# Reading an antibody interface on a DUF6970 protein

The target is a DUF6970 domain-containing protein from Dokdonella sp., possibly one domain of it: MKPAMTLATLFAAILAGPSACATNRPMQAEWVAQMIARFEAEPVANPPRRILRYRYRDQFVYYVPPSCCDQPSTLYDAKGKVLCAPDGGLTGRGDGRCTDFREKRSNESLVWSDVRKR

The starting binder is an antibody Fv: VH: QVQLVQSGAEVKKPGSSVKVSCKASGYIFFFYFLHWVRQAPGQGLEWMGWINQFFGAVQYNEKFKGRVTITADKSTSTAYMELSSLRSEDTAVYYCAREYKRSLYWGQGTTVTVSS VL: DIQMTQSPSSLSASVGDRVTITCKASQNIYNRLAWYQQKPGKAPKSLISSTSNLQSGVPSRFSGSGSGTDFTLTISSLQPEDFATYFCQQAYFPPLTFGQGTKVEIK

This is the structural model for those sequences.
């Protein structure tokens, strides 16, 4: 990082810069933050979108409930790779790859929820 | 309005392949699984498989495993079904269908005729 | 695979008749049963999902009932436009399977 720009913009750097916006969610991987940003760029859903984290199959996983209706849910591993659709969809059991998710998950925590007014 | 528009009719020789397309509009394509179902002349409906378009995961009816490939292109909202090693018994109308309200809502169908 | 068996394979009825079509699953599918209507040369049309949930635009003379393995589609007063083939489908576990169909003919 070159400080040469601070010499030319010394007093501009004192202005209300985006430094407070740089504080983010230190417990979140970059791909999770990107997913949250994508959701925030969309119209607020009904019910509002949210992201939950669990322990499942000896790893942390991220669960995204469907935004509407009979849509399938999505389960991600810690690296942002989709593991399965554990529920929802036509059958209510997603894609059939994680039918034990509700029974075997633990350590639930809320990662993010969309709090915008609908 | 929600629509599933399929590619046109095909006449194929035994041993060849066919690829049917299904263009979705009026809803967010990857929010709902997409199914392929076929119907031979005068016969019932036969489920071929589905795709979770969000990550491309598929599940096939074992009857067709090894000959059917289901794919999707999210950028064009289009699903594809390819059936290889065609036989005369594969002569049928092929439908795509999207999930909605715990049911299937169907495209117009694509007639595939396999004859020598 | 879950086998779906419809009865009867075909029937003839008069306008105004009550028509009943049955569908049996080879194992418990709870309420995960859908009904479709198909007219000649047309794609199937969704009638009922989850055993009894009438789909939008479907006339109220159509109703569904049952649970577990035994399911029924009823048309309370048959109309000329109800000439079609009717299919049940289990939506419980892949491969998703259909009944063989019931052809309803108007006398």

The site is mostly loops, including D70–P72, V82–A85 and G89–R97, with T74 and Y76 on strands. Binder residues are marked HC (heavy chain) or LC (light chain) and numbered sequentially along each chain; unmarked residues belong to the target. Nothing here is measured: every structure and every effect on binding is computed. Each trial is compared with the baseline, the best design so far.

## The heavy-chain loops and LC position 32

Trial 1. Does HC F31R weaken or strengthen predicted binding?

Result: It strengthens it. In CDR-H1, the phenylalanine only rests against Q71. Arginine keeps that contact, adds a salt bridge to E42 and hydrogen-bonds to S67, which probably outweighs its closeness to the positive R49. This becomes the baseline.

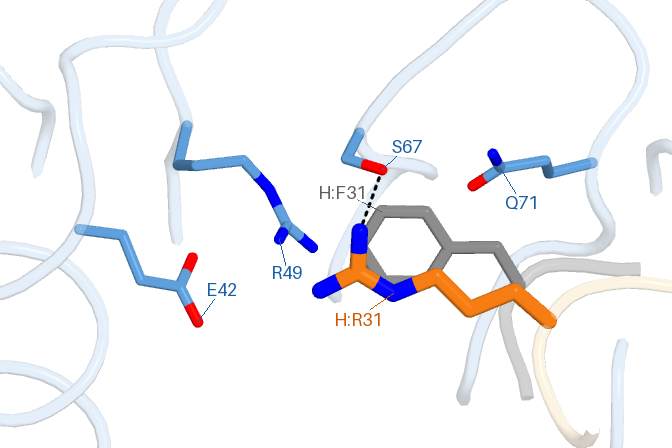
HC F31R, with the old side chain gray, the new one orange, and target residues E42, R49, S67 and Q71 blue. Throughout, dashed lines are the polar contacts of just the one model drawn; some don't hold up in repeat predictions, and the text doesn't count them.

Trial 2. Is the computed effect of HC Y32L with LC R32D positive, negative or null?

Result: Strongly negative. In the baseline, HC Y32 lies against Q71 and hydrogen-bonds to it, while LC R32, in CDR-L1, bonds to the backbone of L90 and T91. Neither leucine nor aspartate offers a similar donor, but the variant has no reliable placement, and we cannot apportion the blame.

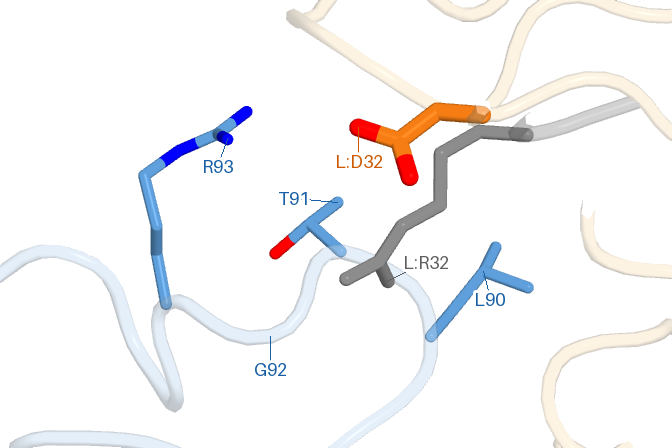
LC R32D beside L90, T91, G92 and R93.

Trial 3. Does predicted binding rise after HC G56A?

Result: No, it falls. Neither residue makes a lasting target contact, although neighbouring HC F54 loses touch with T74. Perhaps CDR-H2 needs glycine's backbone freedom here.

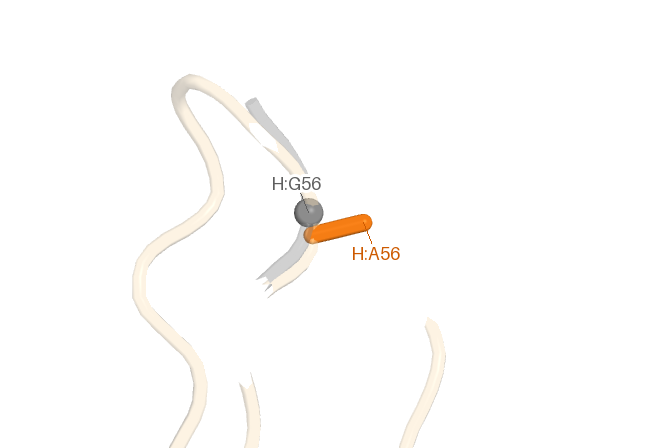
HC G56A, with no target residue near enough to draw.

Trial 4. If we introduce HC R31W and HC A57T, does modelled binding go down?

Result: Yes, it drops. Tryptophan keeps the Q71 contact but gives up the bonds to E42 and S67, while threonine meets R97 as alanine does. The lost polar contacts are a plausible cause, though neither substitution is tested alone.

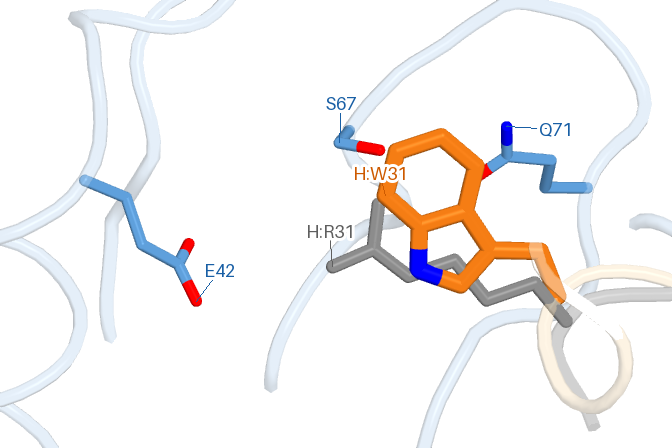
HC R31W beside E42, S67 and Q71.

## Around the target's G89–D95 loop

Trial 5. Is the LC A91Q variant expected to bind better or worse than the baseline?

Result: Neither; it is about the same. In CDR-L3, glutamine sits against L90 as alanine does, its amide finding no partner, while HC R102 loses packing against D70. The baseline stays.

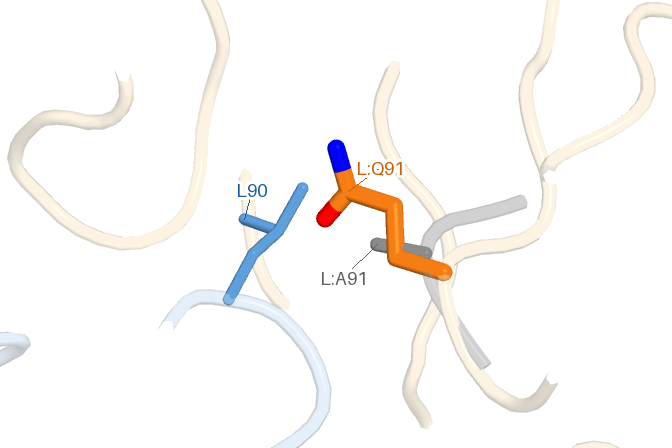
LC A91Q beside L90.

Trial 6. Does LC F93M weaken or strengthen predicted binding?

Result: Neither; it is steady. The phenylalanine lies against R93, whereas methionine only grazes T91 and R93, and the backbone hydrogen bond from LC Y92 to R93 disappears. These contacts seem to contribute little, and we keep the phenylalanine.

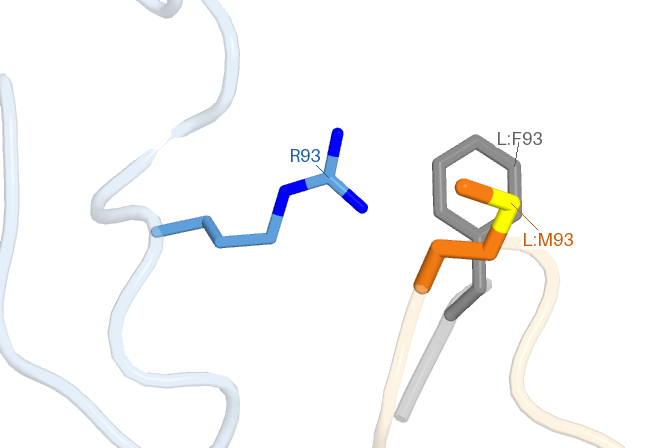
LC F93M beside R93.

Trial 7. Is the computed effect of HC F33R positive, negative or null?

Result: Strongly negative. This CDR-H1 ring nestles against P72, G94 and D95. Arginine might seem a partner for D95, yet the variant cannot be placed with confidence. A flexible, charged chain probably replaces a flat ring poorly against proline and glycine.

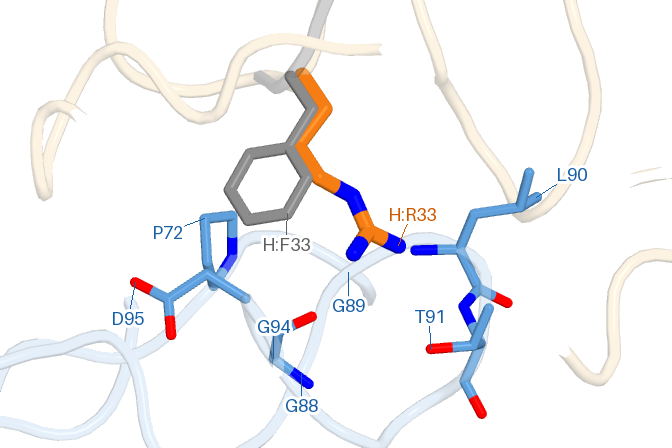
HC F33R laid onto the earlier pose, near P72, L90, G94 and D95.

Trial 8. Does predicted binding rise after LC R32T?

Result: No, it falls. Arginine hydrogen-bonds to the backbone of L90 and T91, while threonine keeps no consistent contact. It is probably too short to reach.

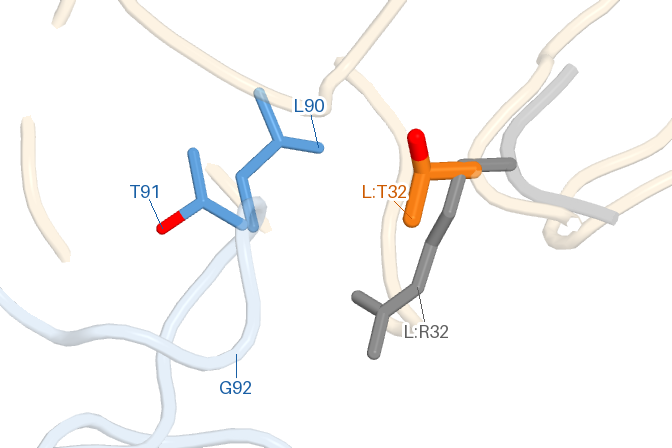
LC R32T beside L90, T91 and G92.

Trial 9. If we introduce LC R32Q and LC A91T, does modelled binding go down?

Result: No, it goes up. Glutamine, a long but neutral donor, keeps the bond to the T91 backbone and drops the one to L90. Threonine takes over alanine's packing on L90, and elsewhere HC R31 loses its bridge to E42. The contacts do not explain the gain, nor can we credit either substitution alone. Both enter the baseline.

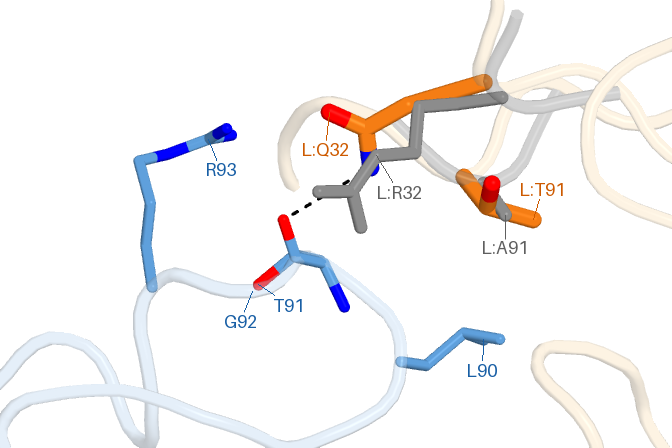
LC R32Q and LC A91T beside L90, T91, G92 and R93.

Trial 10. Is the variant with HC E99D and HC R102A expected to bind better or worse?

Result: Worse. In CDR-H3, aspartate preserves glutamate's packing and hydrogen bond at L90 and also touches G89. Alanine, however, merely brushes D70 and L90, where HC R102 packs against D70 and bonds to it through its backbone. That loss may be the cost, despite new contacts elsewhere and the return of the E42 bridge, but the two effects are not separated.

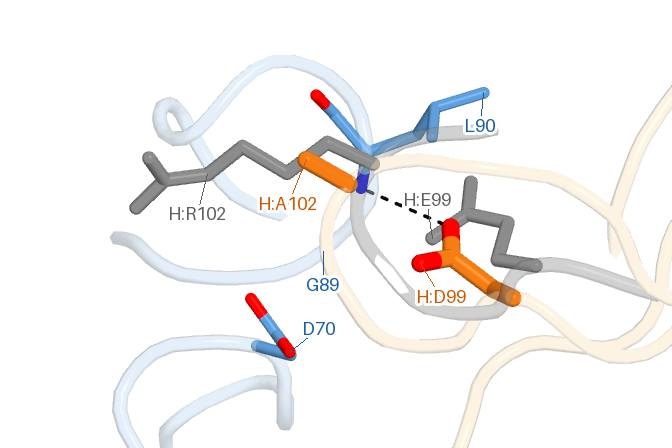
HC E99D and HC R102A beside D70, G89 and L90.

## CDR-H2 and its neighbours

Trial 11. Do HC W50E and HC F55R together weaken or strengthen predicted binding?

Result: They weaken it greatly, leaving no dependable pose. In the baseline, HC W50 covers T91 and D95, and HC F55 lies on V82, L83 and C84. Glutamate could repel D95, and arginine could suit that nonpolar patch badly; either or both may be responsible.

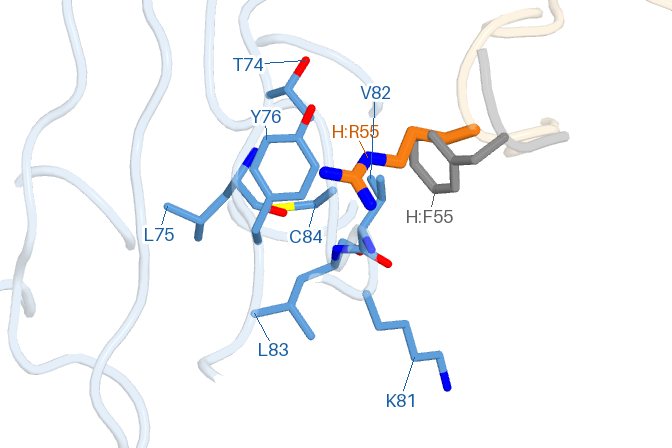
HC F55R laid onto the earlier pose, near V82, L83 and C84.

Trial 12. Is the computed effect of HC F55T positive, negative or null?

Result: Strongly positive. Threonine gives up the ring's contact with L83 but still meets V82 and C84, and it adds a hydrogen bond to D95 and, through its backbone, to R97. HC N52 and HC A57 now settle against D95 too. A small residue with both a methyl and a hydroxyl appears to suit this border between nonpolar and charged surface. We carry it forward.

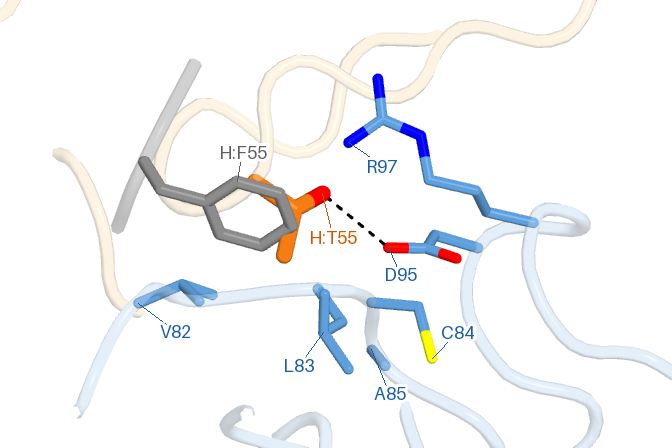
HC F55T beside V82, C84, D95 and R97.

Trial 13. Does predicted binding rise after HC F33T?

Result: No, it falls sharply. Instead of the ring's packing on P72, G94 and D95, threonine only skims Q71 and P72. The binder shifts, gaining some contacts but parting HC Y32 from Q71 and HC W50 from T91. The ring seems to help set the whole orientation.

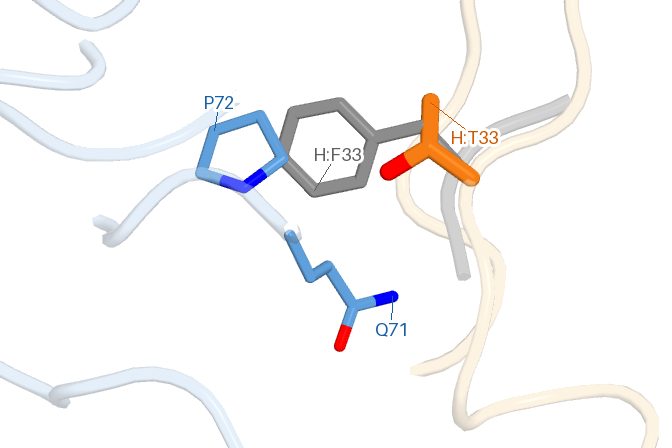
HC F33T near Q71 and P72, with the old binder laid onto the new pose.

Trial 14. If we introduce HC F54I and LC F93I, does modelled binding go down?

Result: No, it holds about steady. HC I54 retains the ring's contact with V82 but not T74, and LC I93 has only a glancing contact with R93, where phenylalanine packs. Neither ring looks essential, though the baseline keeps both.

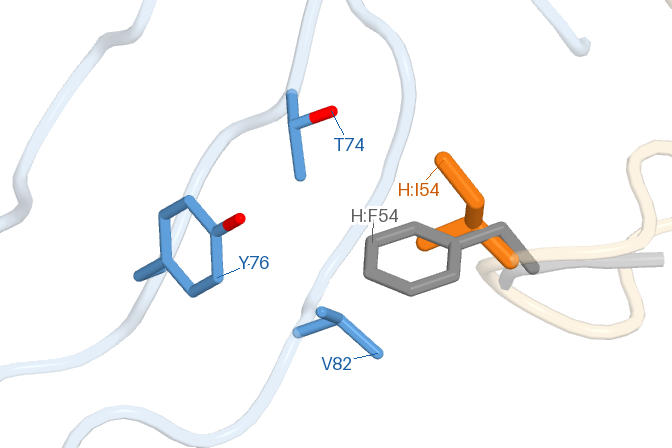
HC F54I beside T74, Y76 and V82.

Trial 15. Is the HC N52S variant expected to bind better or worse?

Result: Worse. Asparagine packs against D95 and hydrogen-bonds to it, while the shorter serine hardly reaches it. Extra packing from HC T55 on A85 and D95 apparently does not compensate.

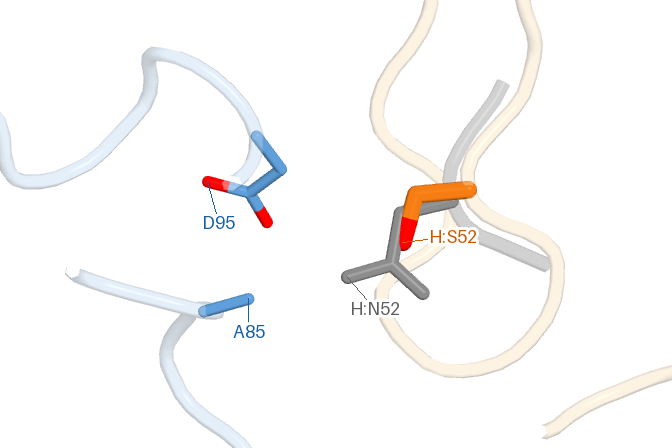
HC N52S beside A85 and D95.

Trial 16. Does HC F33V weaken or strengthen predicted binding?

Result: It weakens it greatly. Valine keeps P72 but loses G94 and D95; HC N52 also lets go of D95, and LC F93 of R93. Taken with arginine and threonine, this suggests that the position needs the ring's breadth, and that being nonpolar is not enough.

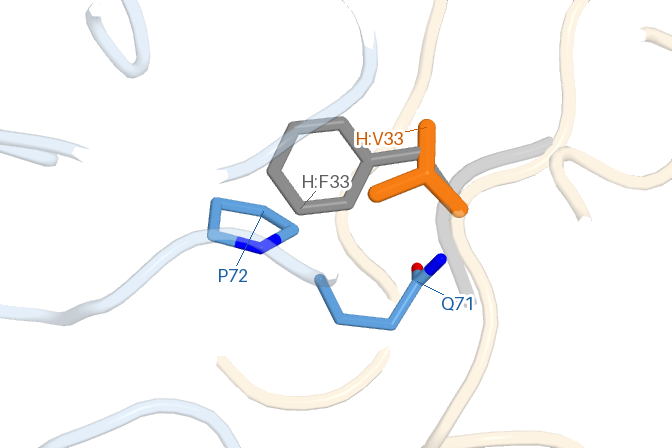
HC F33V near Q71 and P72, with the old binder laid onto the new pose.

## What the target wants

The best design comes from trial 12 and carries HC F31R, HC F55T, LC R32Q and LC A91T. It has a confidently modelled interface and is predicted to bind far better than the start: VH: QVQLVQSGAEVKKPGSSVKVSCKASGYIFFRYFLHWVRQAPGQGLEWMGWINQFTGAVQYNEKFKGRVTITADKSTSTAYMELSSLRSEDTAVYYCAREYKRSLYWGQGTTVTVSS VL: DIQMTQSPSSLSASVGDRVTITCKASQNIYNQLAWYQQKPGKAPKSLISSTSNLQSGVPSRFSGSGSGTDFTLTISSLQPEDFATYFCQQTYFPPLTFGQGTKVEIK

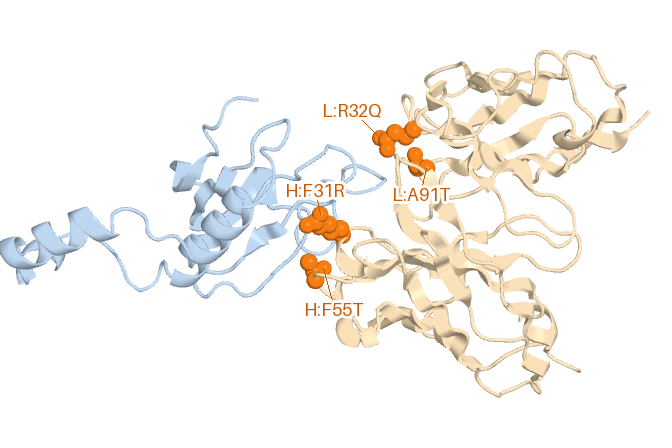
The final complex, with the target pale blue, the binder pale orange and the side chains that differ from the start as orange spheres.

The predictions favor a broad ring at HC 33 against P72, G94 and D95, with neutral hydrogen-bonding partners for D95 nearby: asparagine at HC 52 and threonine at HC 55. They also favor a donor at LC 32 long enough to reach the T91 backbone, here glutamine paired with LC T91 against L90. Arginine helps at HC 31 when introduced, although its contacts do not persist in the final model.

HC Y32 on Q71, HC W50 on T91, HC E99 on L90 and HC R102 on D70 look worth keeping, though each is changed only in a pair. LC 91, LC 93 and HC 54 appear more tolerant. The predictions argue against a small or charged residue at HC 33, short side chains at HC 52 or LC 32, replacing HC G56 with alanine, and charging HC 50 and HC 55 together.